# An antibody Fv against 5-hydroxyisourate hydrolase

The target was a bacterial 5-hydroxyisourate hydrolase, an enzyme of uric acid breakdown. The site comprised several strands and their neighbouring loops, with hydrophobic side chains lying beside polar and charged ones.

Target sequence: MISTHILDTTKGVAAKGVAVTLEKQEGASWTKIGSDKTNADGRIVFDCPKVAGVYRLTFMVEDYFKGEEHFFMNTPIIFNIKNTERKYHVPMLLNPYGYSTYRGT

Starting Fv: VH: EVQLVQSGAEVKKPGASVKVSCKASGYTSGVYVVHWVRQAPGQGLEWIGGILPVQGQAKYRRKFQGRVTMTADTSTSTVYMELSSLRSEDTAVYYCTRTPVFPDDGYDDYWGQGTLVTVSS VL: DVQVTQSPSSLSASVGDRVTITCRSSQSIPPSSEYNTLSWYLHKPGKAPQLLIYGTSNRASGVPDRFSGSGSGTDFTLTISSLQPEDFATYYCLQNSLWSWTFGQGTKVEIK

Backbone model:
Amino acid sequence: MISTHILDTTKGVAAKGVAVTLEKQEGASWTKIGSDKTNADGRIVFDCPKVAGVYRLTFMVEDYFKGEEHFFMNTPIIFNIKNTERKYHVPMLLNPYGYSTYRGT
Amino acid sequence: EVQLVQSGAEVKKPGASVKVSCKASGYTSGVYVVHWVRQAPGQGLEWIGGILPVQGQAKYRRKFQGRVTMTADTSTSTVYMELSSLRSEDTAVYYCTRTPVFPDDGYDDYWGQGTLVTVSS
Amino acid sequence: DVQVTQSPSSLSASVGDRVTITCRSSQSIPPSSEYNTLSWYLHKPGKAPQLLIYGTSNRASGVPDRFSGSGSGTDFTLTISSLQPEDFATYYCLQNSLWSWTFGQGTKVEIK
Repeated sequence: MISTHILDTTKGVAAKGVAVTLEKQEGASWTKIGSDKTNADGRIVFDCPKVAGVYRLTFMVEDYFKGEEHFFMNTPIIFNIKNTERKYHVPMLLNPYGYSTYRGT
Repeated sequence: EVQLVQSGAEVKKPGASVKVSCKASGYTSGVYVVHWVRQAPGQGLEWIGGILPVQGQAKYRRKFQGRVTMTADTSTSTVYMELSSLRSEDTAVYYCTRTPVFPDDGYDDYWGQGTLVTVSS
Repeated sequence: DVQVTQSPSSLSASVGDRVTITCRSSQSIPPSSEYNTLSWYLHKPGKAPQLLIYGTSNRASGVPDRFSGSGSGTDFTLTISSLQPEDFATYYCLQNSLWSWTFGQGTKVEIK
């Protein structure tokens, strides 16, 4: 299970309605696992296979900032899952000119 | 165990500035806002502002806008609050405290020990 | 912006009494909000504030179960079911979000 949580740090609120796509690397290409939009709390939980490998979350931040000045378009975050017996949480702190992410608790 | 250790008491004249430090020690995971709260003699608790060190972003209560600056040095796990154009009503104990940005990282009840700032002529 | 009003400003009570402190916010707090919450703190002279209740009703670690929080919308309550000598303190509610903290004016609890 892979999840994310997006906070708009400029406004100090959850980032609702951000589209996020989860993919798994298969050879030289990426296979889509799922796509969803953050809820009112800024959260998505992806139901994904318990398979080790390289995954990519792509945050569609351009549409979130629509009409506001911003620097980043869509932000891919690539990470490696080795232990399939745990949950993975990948939160994002988002502002128009920067983002931060880390492996959450 | 996390501890927040603040710099020592200060005595200042009106019109001067004061810079109070707050250093975190101990290990925790997660990302935090560090908040500054003061209590003047005979008064309640008053929030001044907060800083998100990982992004260097700070926000201040409107009352303090223009007189307060918060900064962070992530290499030393230290945040600073500088208050300028001091007046006698700024005499107070100043506390730092922190809050996880995401509720998933839990809650914290870590406060600095307080720093007395006395502004007198 | 947000105003938070506590009642009463002070009270005197005996050991063993049930004490109730109320907190009213000028803005409603949504029940499911993770980022706009109501907390309660205890503060004794010469010591840093101590968190008692977060998210309206959750006791912080090490806080005795005689402390409970409740409420919704704009009206919130801290209850001490059986006052102890160590509960002499000033109590504050806090309405907080990521970038905005508003304390109530405090309630001083004096033990007879």

Binder residues carry HC or LC for the heavy or light chain, and numbering is sequential along each chain. All structures and binding effects here were predicted by computation, and none was measured.

In the starting model, HC Phe102 lay against target His5, Leu7, Pro91, Leu93 and Tyr102. Nearby, HC Asp104 met target His5, Arg43 and His89, while CDR-H2 reached target Thr9 and Thr10.

## CDR-L1 and the heavy-chain loops

The design with HC S29P+Q57E and LC E34F+Y35L was predicted to bind about as well as the start, which remained the running best. LC Glu34 had formed a salt bridge with target Arg43 while sitting near the like-charged Asp41; phenylalanine instead packed against target His5, Leu7 and Asp41. LC Leu35 lay on target Leu7, Val13 and Ala14, without the tyrosine's hydrogen bond to His5. HC Glu57 lacked the glutamine's bond to target Thr9, and HC Pro29 lost a faint contact with target Thr105. New packing may have offset the polar losses.

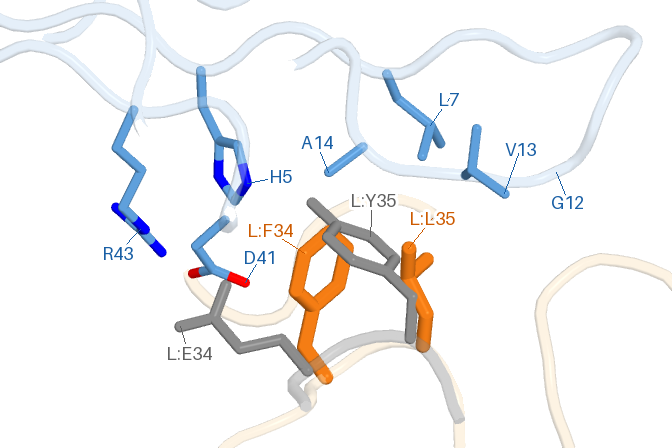
LC E34F+Y35L near target His5, Leu7, Ala14, Asp41 and Arg43, with old side chains gray, new ones orange and target residues blue. Here and below, any dashes link polar atoms that lie close in one sampled model; the discussion ignores those that don't recur across predictions.

For HC L52H, the computed verdict was strongly detrimental. The leucine had rested against target Thr9, and with histidine the binder could not be placed reliably. A rigid, polar ring may fit poorly there, and leucine stayed.

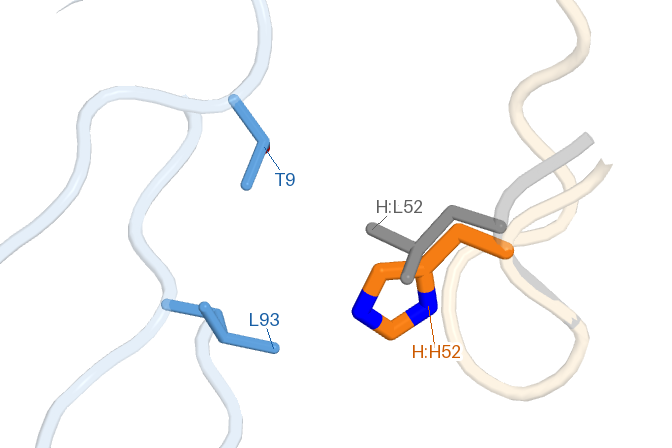
HC L52H beside target Thr9 and Leu93.

With HC P103R in place, the binder was expected to roughly match the running best. Proline had only grazed target His5, and arginine found no lasting partner, so this side chain seemed to contribute little. The change was dropped.

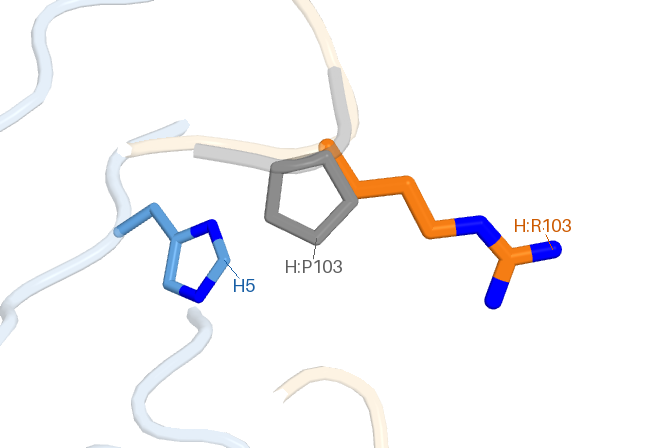
HC P103R beside target His5.

HC Q57E alone gave about equal predicted binding and was not kept. The hydrogen bond to target Thr9 gave way to glancing contacts with Thr9, Thr10 and Asn95. Glutamate lacks glutamine's donor group, but that bond apparently mattered little.

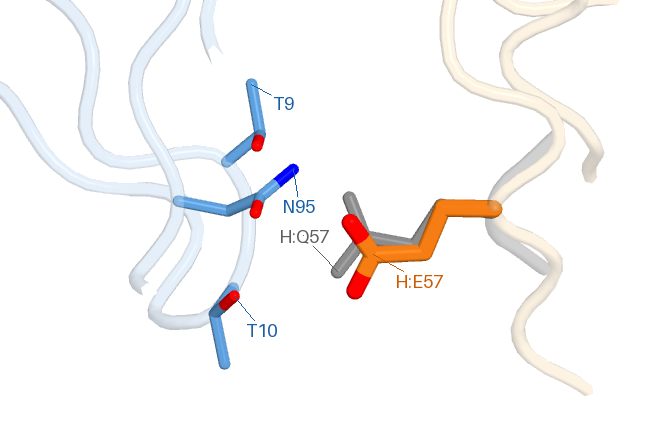
HC Q57E with target Thr9, Thr10 and Asn95.

LC E34N was modelled as inconsequential and set aside. Asparagine only brushed target Asp41 and Arg43, and HC Asp104 lost its hydrogen bond to target His5. Removing the charge took away both a salt bridge and a repulsion, which may have roughly cancelled.

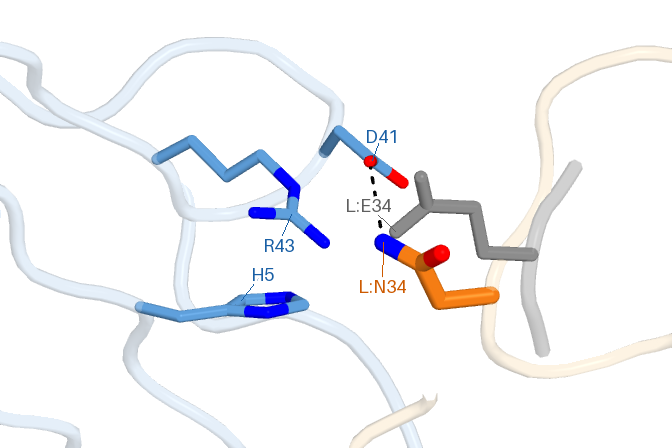
LC E34N with target His5, Asp41 and Arg43.

## Around target Leu93

With HC V101R, the binder came out level with the running best in the prediction, so valine stayed. Valine had packed against target Leu93, whereas arginine sat near the similarly charged target Arg43. HC Phe102 lost target Pro91 and Tyr102, but HC Val54 gained target Ser100 and LC Tyr35 gained target Asp41, perhaps in compensation.

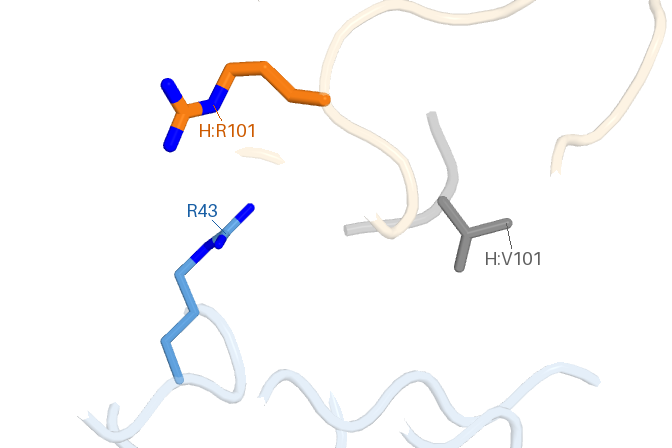
HC V101R near target Arg43, with the old binder laid onto the new pose.

The HC V31I design was predicted to bind about equally well and was not carried forward. Isoleucine covered target Leu93 and Tyr102 just as valine had, and HC Leu52 also reached that leucine. The extra carbon brought no evident advantage.

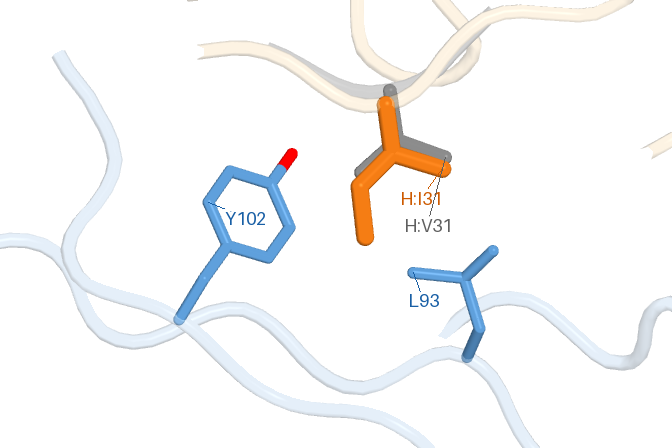
HC V31I with target Leu93 and Tyr102.

## The target's Thr9 loop and CDR-H3

The computed effect of HC Q57N was negligible, and glutamine remained. The shorter amide only skimmed target Thr9 where glutamine had hydrogen-bonded, and HC Lys59 lost its bond to the backbone of target Thr10. Neither bond appeared essential.

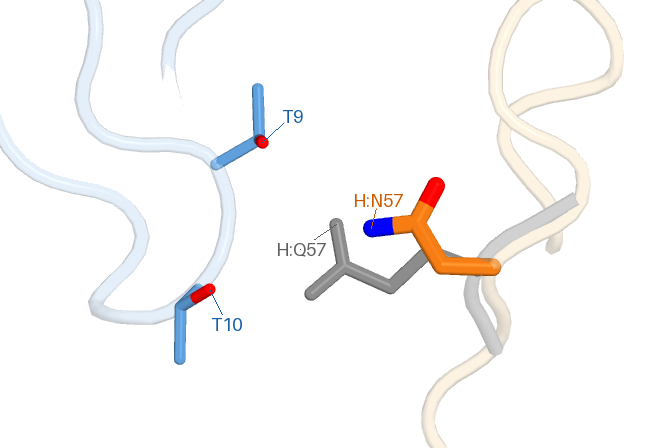
HC Q57N with target Thr9 and Thr10.

With HC V54A+K59N+V101Y+F102L, the binder was predicted to fall far below the running best, and the set was discarded. No dependable pose emerged. Previously, HC Phe102 had spanned the target's hydrophobic patch, HC Val101 had rested on target Leu93, HC Lys59 had bonded to target Thr10, and HC Val54 had made only marginal contact. Losing the aromatic ring, or crowding it from the next position, could explain the drop, but no single change was isolated.

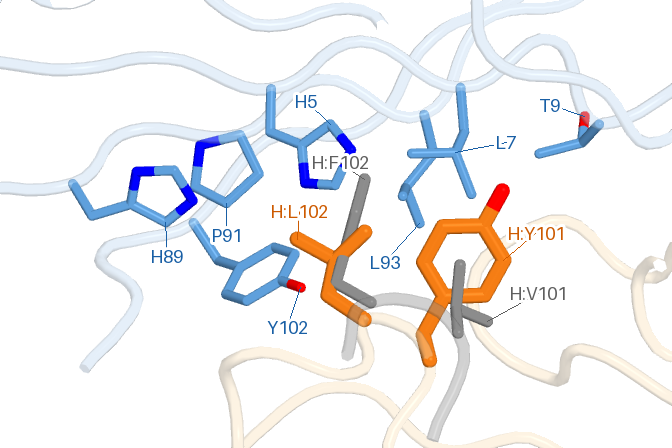
HC V101Y+F102L among target His5, Leu7, Pro91, Leu93 and Tyr102.

The design with HC D105Y and LC L98S was expected to bind far worse and was rejected. The aspartate had hydrogen-bonded to target Tyr102 and Thr105, and the leucine had covered target Leu7, Thr9 and Gly12. The new complex was too uncertain to interpret; added bulk at the first position, lost hydrophobic surface at the second, or both could be responsible.

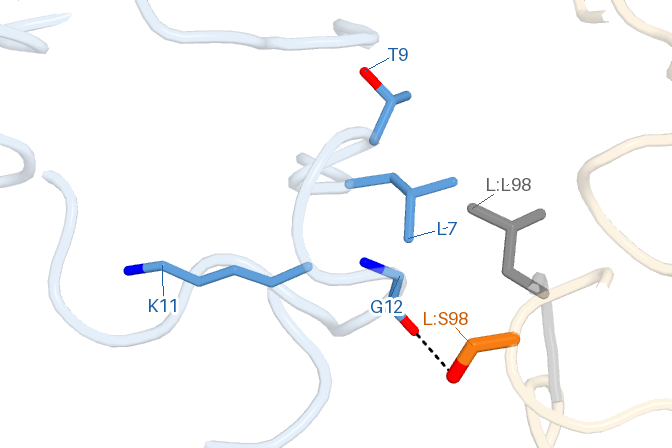
LC L98S with target Leu7, Thr9, Lys11 and Gly12.

For HC Q57Y with LC W99N, the modelled verdict was detrimental, leaving the running best unchanged. Both original residues had hydrogen-bonded to target Thr9, the tryptophan to its backbone, and the variant had no trustworthy placement. Earlier tolerance at HC position 57 cast suspicion on losing the tryptophan, although tyrosine was bulkier than anything else tried at 57.

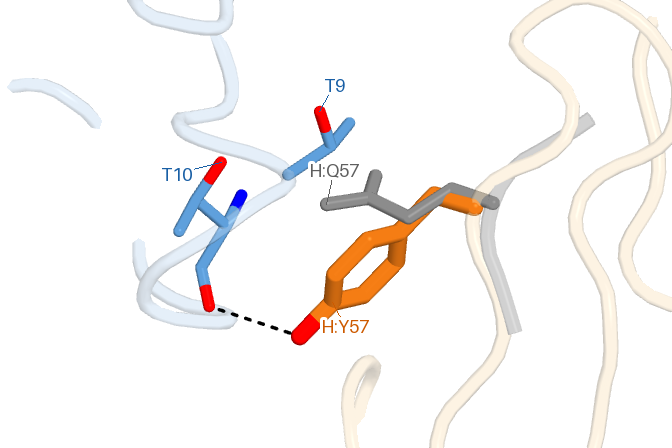
HC Q57Y with target Thr9 and Thr10.

## The target's histidines and Arg43

With HC D104E in place, the binder was predicted to outperform the running best, and replaced it. Glutamate kept the hydrogen bonds to target His5 and His89 and the salt bridge to Arg43, and also packed against both histidines. Its extra methylene probably let the same charge sit more snugly. LC Tyr35 lost its hold on target His5, while HC Leu52 and HC Gln55 gained packing on target Leu93 and Thr9, respectively.

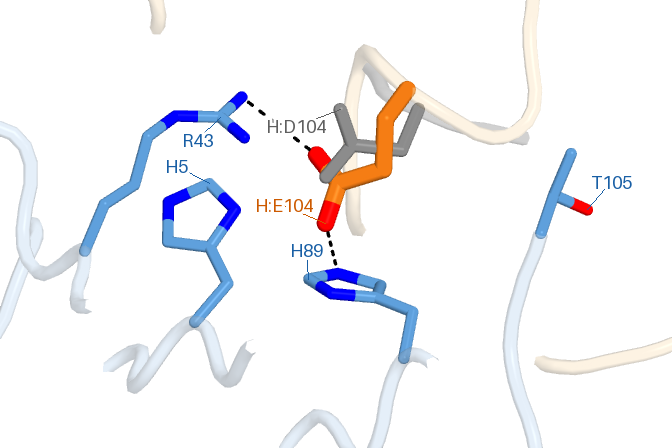
HC D104E with target His5, Arg43, His89 and Thr105.

## CDR-H1 and CDR-H2 over the target's strands

Adding HC Q55F and LC T56I gave better predicted binding, and both were carried forward. The glutamine had hydrogen-bonded to target Thr9, Asn95 and the backbone of Leu93. Phenylalanine gave up those bonds but lay across the same residues and extended to target Gly98, Tyr99 and Ser100; glycine leaves a strand surface open to a flat ring. LC position 56 had no persistent contact before or after, making the ring the likelier cause, though it was never tested alone.

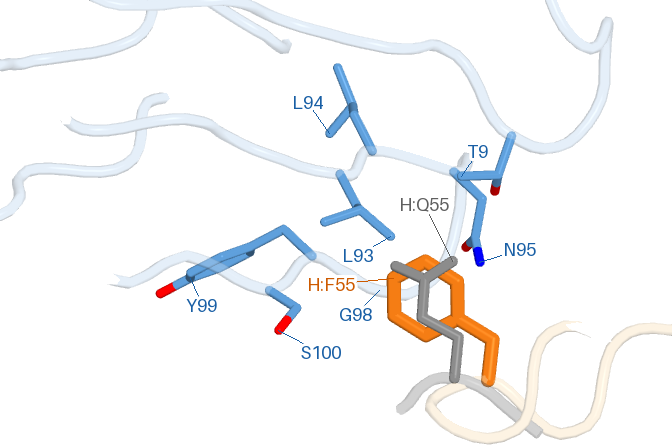
HC Q55F with target Thr9, Leu93, Asn95, Gly98, Tyr99 and Ser100.

HC V31A was computed to be beneficial and joined the running best. Alanine retained the contact with target Leu93 but lost Tyr102, and LC Tyr35 slipped off target Val13. These contacts did not explain the gain.

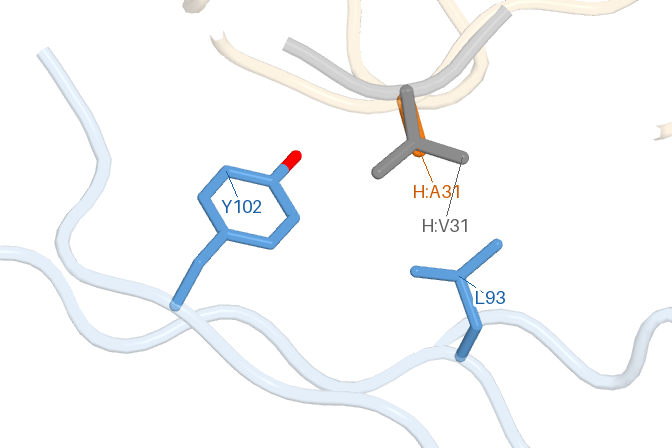
HC V31A with target Leu93 and Tyr102.

With HC A31P+V33L+V54T and LC S33D, the binder surpassed the running best in the prediction, and all were kept. HC Pro31 held target Leu93 and regained Tyr102, while HC Thr54 packed against target Leu93, which valine had scarcely reached. HC position 33 and LC position 33 made no stable target contact in either form. Proline may also have stiffened CDR-H1, but the credit belonged to the set.

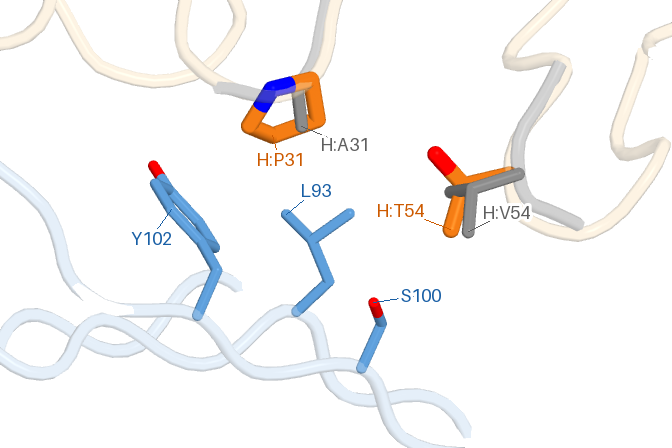
HC A31P+V54T with target Leu93, Ser100 and Tyr102.

## The whole interface

That design was the best overall, with a confidently modelled interface and far better predicted binding than the start. It carried HC V31P+V33L+V54T+Q55F+D104E and LC S33D+T56I.

Final Fv: VH: EVQLVQSGAEVKKPGASVKVSCKASGYTSGPYLVHWVRQAPGQGLEWIGGILPTFGQAKYRRKFQGRVTMTADTSTSTVYMELSSLRSEDTAVYYCTRTPVFPEDGYDDYWGQGTLVTVSS VL: DVQVTQSPSSLSASVGDRVTITCRSSQSIPPSDEYNTLSWYLHKPGKAPQLLIYGISNRASGVPDRFSGSGSGTDFTLTISSLQPEDFATYYCLQNSLWSWTFGQGTKVEIK

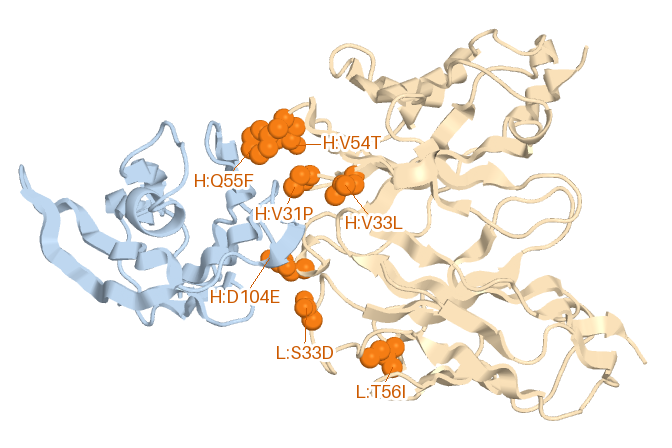
The final complex, with the target pale blue, the binder pale orange and side chains differing from the start as orange spheres.

The predictions favored hydrophobic cover over target Leu7, Leu93 and the adjoining strands, supplied by HC Phe102, Phe55 and Leu52, with a compact alanine or proline at HC position 31. Against target His5, Arg43 and His89, they preferred glutamate to aspartate at HC position 104. HC positions 57 and 103 and LC position 34 looked more permissive.

They argued against histidine at HC position 52 and, less directly, against replacing HC Phe102, HC Asp105, LC Leu98 or LC Trp99, each of which was changed only alongside other residues. Overall, they favored broad, close packing on the strands, with an acid long enough to lie against the histidines.